The target is riboflavin kinase from the Parcubacteria group.

Target sequence: MQYVIYGKVIKGDSYGRKIGFPTVNLDSKTKKLPRAGVYSGEAMLDGKKYRAGIIIGPGEKIEAHLIGYSGDAYGKNVTLEINKFLREYKKFNTEEELIIQIKKDLELC

Starting minibinder: QLANAKKILEEIGPNEYALKNLPRVKDKKTGKLEPLLILVLEEDEDEDDGPVLVLVGIEWTPAAAKLSPAEREAIKDAAIKEFEKAIQ

Predicted complex (target, then binder):
């Protein structure tokens, strides 16, 4: 089975934008998510498909960075297709460590 | 709406559905038409809309074994779009 997540973009805390990796935050009705972690995948938004880094975080939070997308997606519907598990979700001690890891993750998308 | 979505879906098993209007392949052993793609759907209760179907994933059947990656991508995209349209 390939996991597919449909949801509406809701307001986030804009932290990804601050560090150079804007994310969409999805509100989805699904109760069956893949295990928490970072995934490669694809996102469909406004009829266009983007390669994406996808985060399933604590509290069933769903975030994605759409590679090459720079618009405002608030209130729009997004479909995520989950491809590969990249790594476990983890907290970082510094912003620099987080950014280095995000760059590594996106190289695998 | 749940009733509208079920008009275009055939329940293959628990939480497993095939779209009625997508191409199927005849199984030479059984003579039955087999779907290429299974939508994995869960029934849930929405506070505003009542009973709904929620897309959780997709599965390829053995009938899809000879499809190219491009054919699979096209069928998957069409199936997801058709389902999403039906639940609006």
């Amino acid at each position: 089975m390939q996991y597919v997540i449909y949801g509406k973009v809701i307001k986030g805390d804009s932290y990804g934008r601050k560090i150079g990796f804007p994310t969409v935050n999805l509100d989805s009705k699904t109760k069956k998510l893949p295990r928490a972690g970072v995934y490669s995948g694809e996102a469909m938004l406004d009829g266009k498909k983007y390669r994406a880094g996808i985060i399933i975080g604590p509290g069933e939070k769903i975030e994605a960075h759409l590679i090459g997308y720079s618009g405002d997606a608030y209130g729009k519907n997004v479909t995520l297709e989950i491809n590969k598990f990249l790594r476990e979700y983890k907290k970082f001690n510094t912003e620099e460590e987080l950014i280095i890891q995000i760059k590594k993750d996106l190289e695998l998308c | 709406q749940l009733a509208n979505a079920k008009k275009i879906l055939e329940e293959i098993g628990p939480n497993e559905y095939a779209l009625k209007n997508l191409p199927r392949v005849k199984d030479k052993k059984t003579g039955k038409l087999e779907p290429l793609l299974i939508l994995v759907l869960e029934e849930d209760e929405d506070e505003d809309d009542g009973p709904v179907l929620v897309l959780v994933g997709i599965e390829w059947t053995p009938a899809a074994a000879k499809l190219s990656p491009a054919e699979r991508e096209a069928i998957k995209d069409a199936a997801i779009k058709e389902f999403e349209k039906a639940i609006q």

All structures and outcomes here are computed, and none comes from an experiment.

The D44P variant is predicted to bind about as well as the starting design, which remains the reference (the best design so far). Binder Asp44, in strand 5, forms a salt bridge with target Lys31. Proline still touches the lysine but has no charge, so that ion pair seems dispensable.

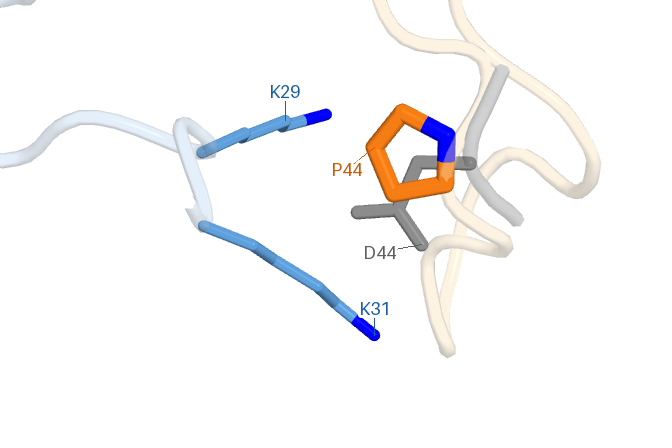
D44P near target Lys29 and Lys31, with the old side chain gray, the new one orange and target residues blue. The close-ups each come from a single predicted structure, whose polar contacts are dashed; the discussion ignores those that don't recur across predictions.

For the binder carrying L55V, predicted association is less favorable than for the reference. Binder Leu55, in strand 6, rests against target Val4, whereas the valine variant has no reliable docking arrangement. The shorter side chain may fail to reach its hydrophobic partner.

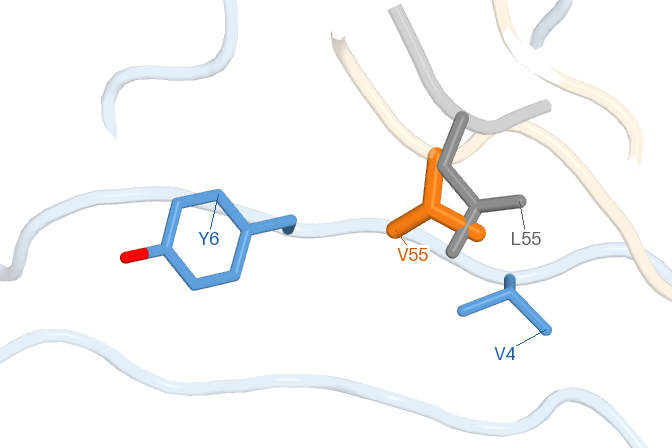
L55V beside target Val4 and Tyr6.

Relative to the reference, E73Q is predicted to give an equivalent binder and is not kept. Binder Glu73, in helix 2, pairs with target Lys49 but also sits near target Glu42 and Glu81. Glutamine only grazes all three, so the lost attraction and relieved repulsion may cancel.

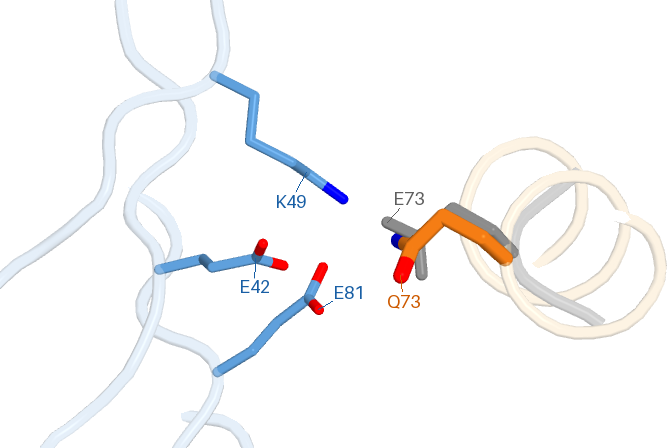
E73Q with target Glu42, Lys49 and Glu81.

The D44E variant is predicted to bind better and becomes the reference. Like aspartate, glutamate lies against target Lys31 and forms a salt bridge with it. The extra methylene might ease the geometry, but the contacts themselves don't explain the gain.

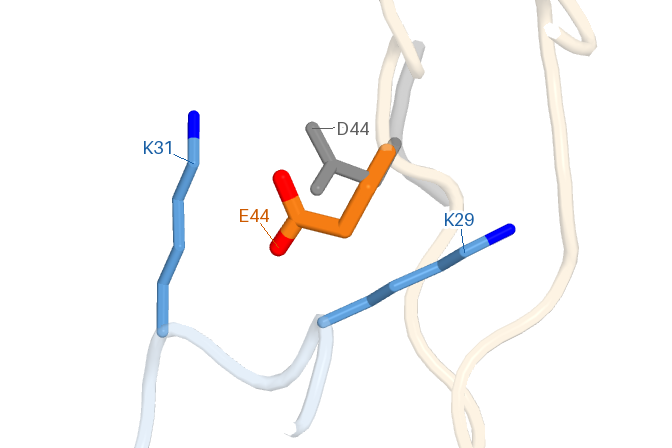
D44E near target Lys29 and Lys31.

With E42D/V54W, modelled association is disfavored relative to the reference. Binder Asp42, in strand 5, keeps the salt bridge to target Lys32 and adds a hydrogen bond to Thr30. In strand 6, binder Val54 touches target Lys29 and Thr30, while tryptophan touches Lys29 and Tyr6. Binder Glu44 also shifts its packing from target Lys31 to Lys29. The bulky ring may disturb the fit, though either edit could be responsible.

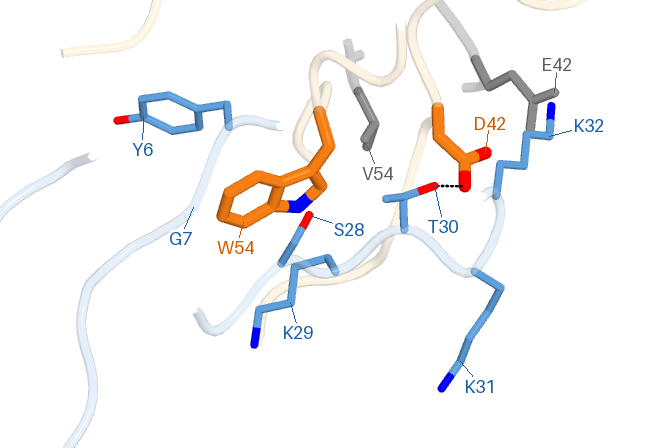
E42D/V54W with target Tyr6, Gly7 and Ser28 through Lys32.

Compared with the reference, V56I is expected to make a poorer binder. Binder Val56, in strand 6, makes a backbone hydrogen bond with target Val4 and contacts Met1 and Lys32. Isoleucine loses the Met1 contact, suggesting that a larger side chain fits this spot less well.

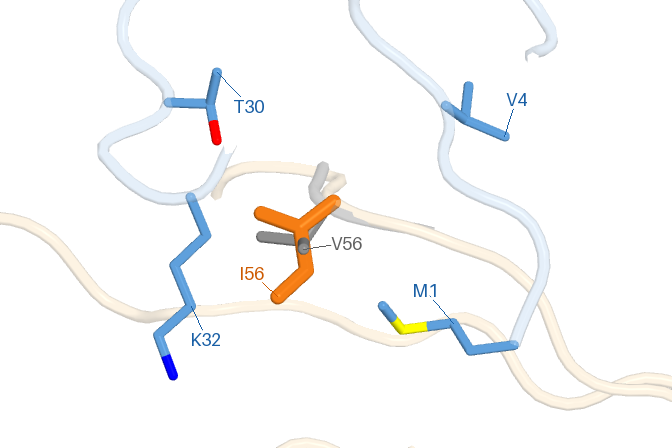
V56I among target Met1, Val4, Thr30 and Lys32.

The V54T variant is predicted to bind far worse. Threonine puts a hydroxyl where the binder's valine meets target Lys29 and Thr30. Burying that group without a partner could be costly, but the modelled complex is too uncertain to confirm this.

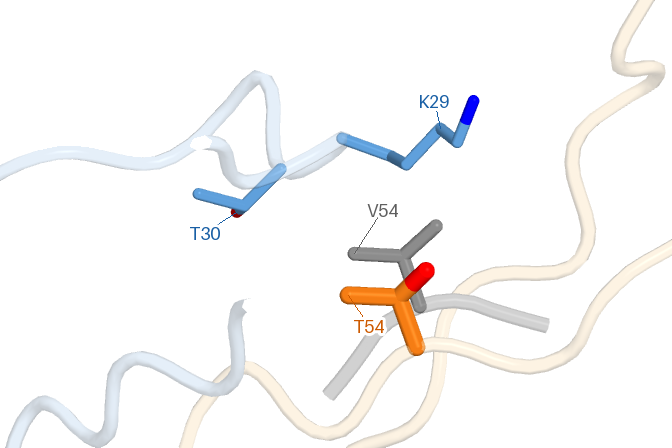
V54T beside target Lys29 and Thr30.

For the binder carrying I80H/E84Q, predicted association is strongly disfavored. In the reference's helix 2, Ile80 covers target Val4, while Glu84 leans on target Tyr6 and hydrogen-bonds to Thr79. The variant cannot be placed reliably. A polar histidine against Val4 is a plausible cause, although the two effects are not separated.

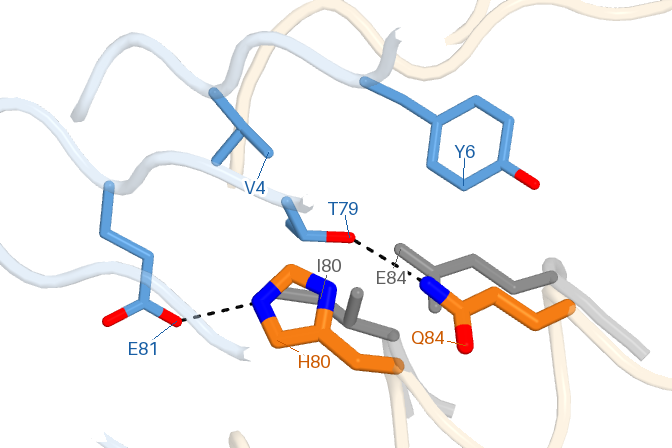
I80H/E84Q with target Val4, Tyr6, Thr79 and Glu81.

Relative to the reference, D46Y/I58N gives a much poorer predicted binder. The first edit removes a binder loop's salt bridge to target Lys29. The second replaces binder Ile58 in strand 6, which pairs with the backbone of target Gln2 and contacts Val4. No dependable complex emerges, and losing either the charge or the hydrophobic cover could matter.

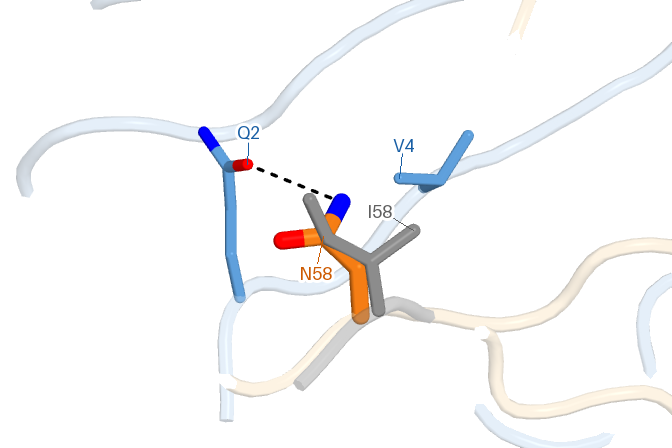
I58N beside target Gln2 and Val4.

The V56S/E59N variant is expected to bind worse. Binder Ser56 retains the backbone bond to target Val4 and the Lys32 contact but loses Met1. Binder Asn59 touches target Met1 as glutamate does and adds a hydrogen bond to its backbone. As with V56I, the setback accompanies lost packing between position 56 and Met1, though E59N may contribute.

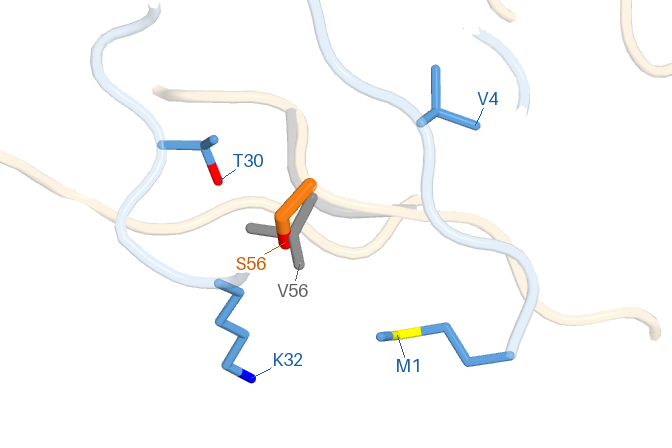
V56S among target Met1, Val4, Thr30 and Lys32.

With L55V/E59Q, computed association is far less favorable than for the reference. Binder Leu55 and Glu59 normally contact target Val4 and Met1 respectively, and the variant finds no convincing placement. L55V already hurts alone, and E59Q may add to the damage.

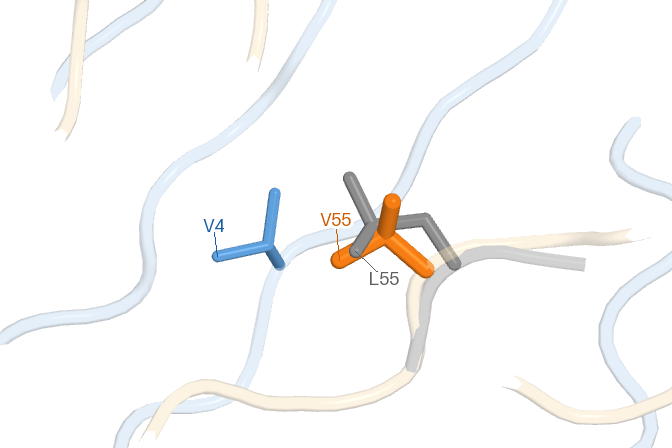
L55V near target Val4, with the variant laid onto the earlier design's pose.

Relative to the reference, V54G/E84T is predicted to make a far better binder, so both edits join D44E in the new reference. Binder Gly54 nearly gives up contact with target Lys29 and Thr30. Binder Thr84 stays against target Tyr6 but loses the hydrogen bond to Thr79. The gains appear elsewhere: binder Leu55 now reaches Tyr6, binder Gln88 hydrogen-bonds to it, and binder Glu44 moves its packing from target Lys31 to Thr30. Smaller side chains may let the strand and helix settle around Tyr6, but neither edit can be credited alone.

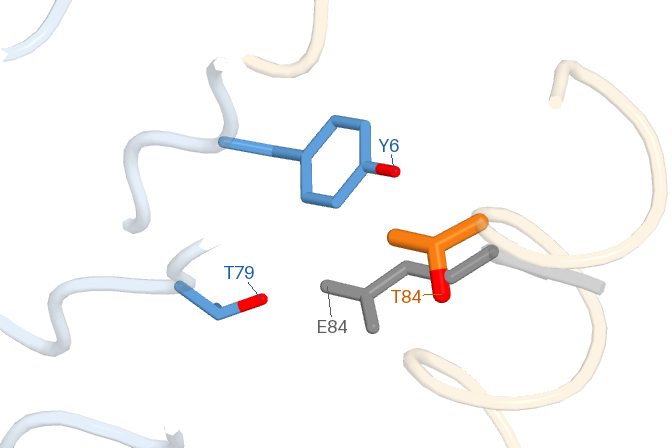
E84T with target Tyr6 and Thr79.

The N15D/I58H variant is predicted to bind far worse than this reference. Binder Asn15 lies in a loop with no steady target contact, so suspicion falls on replacing Ile58, which covers target Val4. With no trustworthy structure for the complex, an indirect effect of N15D remains possible.

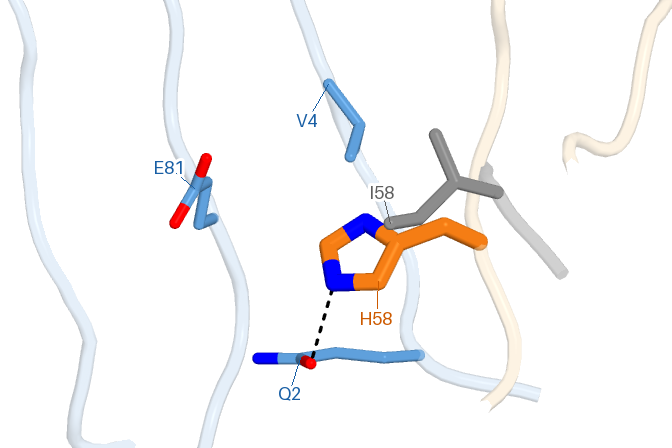
I58H near target Gln2, Val4 and Glu81.

For the binder carrying V40I/L55I, modelled association is disfavored. Binder position 40, in strand 5, touches target Met1 with either side chain. Binder Ile55 keeps target Val4 but loses Tyr6. Like valine, isoleucine branches close to the backbone, so leucine's shape may be what spans both partners, although V40I is not tested separately.

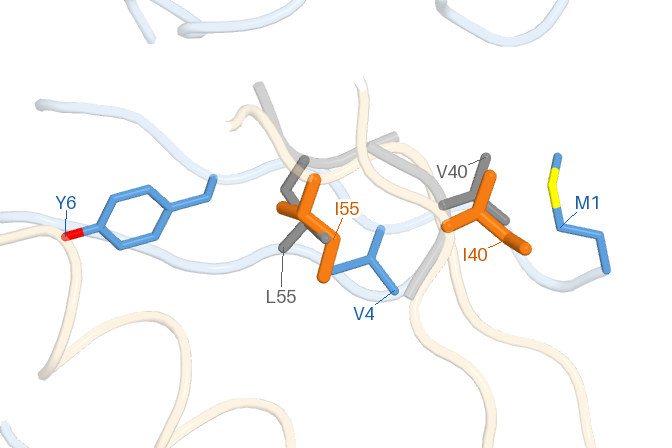
V40I/L55I with target Met1, Val4 and Tyr6.

Compared with the reference, G54H yields a poorer predicted binder. Histidine restores contact with target Lys29 and Thr30, but binder Glu44 loses its hold on Thr30. A side chain at position 54 apparently costs its neighbors more than it contributes.

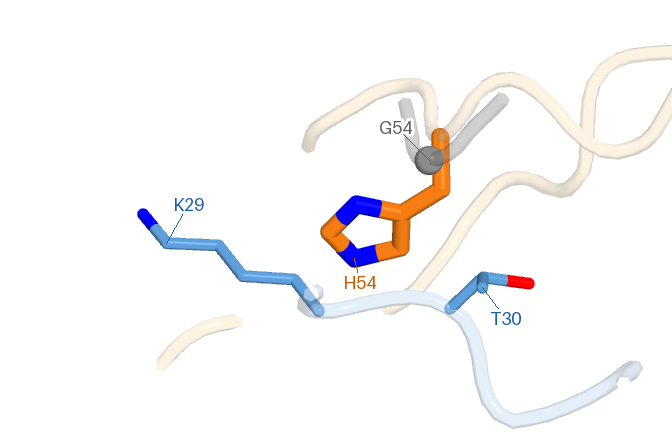
G54H beside target Lys29 and Thr30.

The I58S/Q88D variant is expected to bind much worse. Binder Ser58 keeps the backbone bond to target Gln2 but no longer covers Val4. The binder's terminal residue 88 switches its hydrogen bond from target Tyr6 to Asn77. Every polar replacement of Ile58 accompanies a large loss, which points to its hydrophobic contact, though each comes with a second edit.

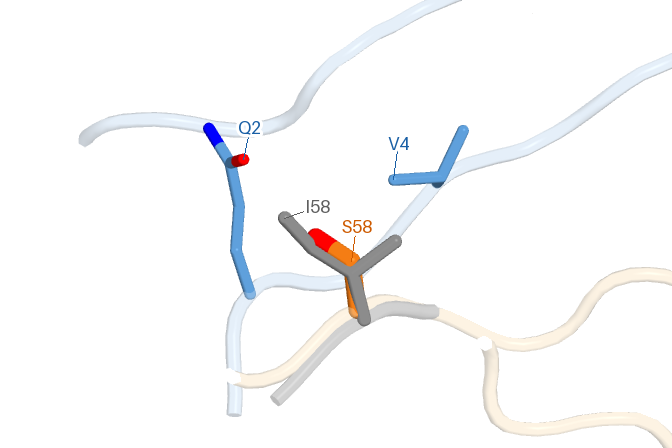
I58S beside target Gln2 and Val4.

With E42Y, predicted association is on par with the reference, which stays unchanged. Binder Glu42 hydrogen-bonds to target Thr30 and lies along Lys32. Tyrosine keeps only the Lys32 contact, so either the hydrogen bond matters little or the ring's packing compensates.

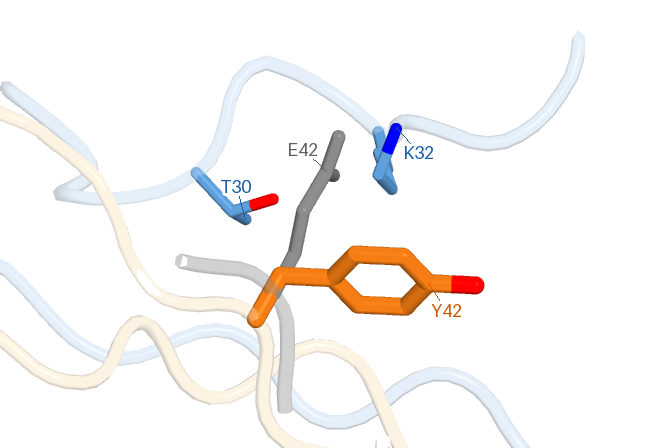
E42Y with target Thr30 and Lys32.

The best design overall is D44E/V54G/E84T, predicted to bind far better than the start, with a confidently modelled interface.

Final sequence: QLANAKKILEEIGPNEYALKNLPRVKDKKTGKLEPLLILVLEEEEDEDDGPVLGLVGIEWTPAAAKLSPAEREAIKDAAIKEFTKAIQ

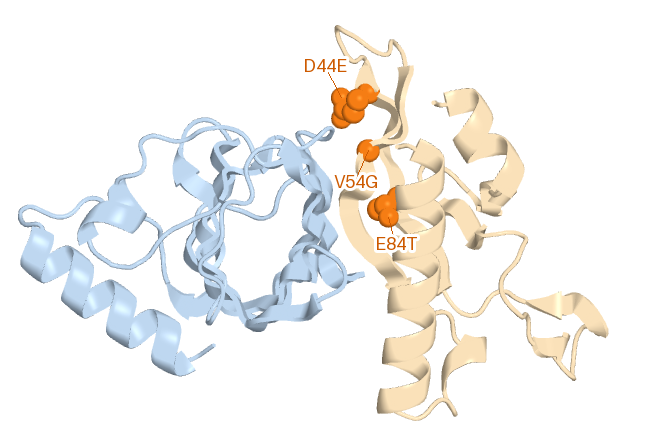
The final complex, with the target pale blue, the binder pale orange and the side chains changed by D44E/V54G/E84T as orange spheres.

For this target, the predictions favor a binder strand that pairs with the backbone of target Gln2 and Val4 through positions 58 and 56. Hydrophobic side chains of the right shape surround that pairing: binder Leu55 across target Val4 and Tyr6, binder Val56 against target Met1, and binder Ile58 and Ile80 over Val4. They also favor binder Gly54 together with Thr84, a combination that brings Gln88 to target Tyr6.

At the edge, glutamate is preferred at binder position 44, and binder Asp46 pairs with target Lys29, while binder positions 42 and 73 look more tolerant. The models argue against valine or isoleucine at binder position 55, isoleucine or serine at 56, and threonine or bulky rings at 54. On the evidence of paired edits, polar side chains at 58 and 80 are also best avoided.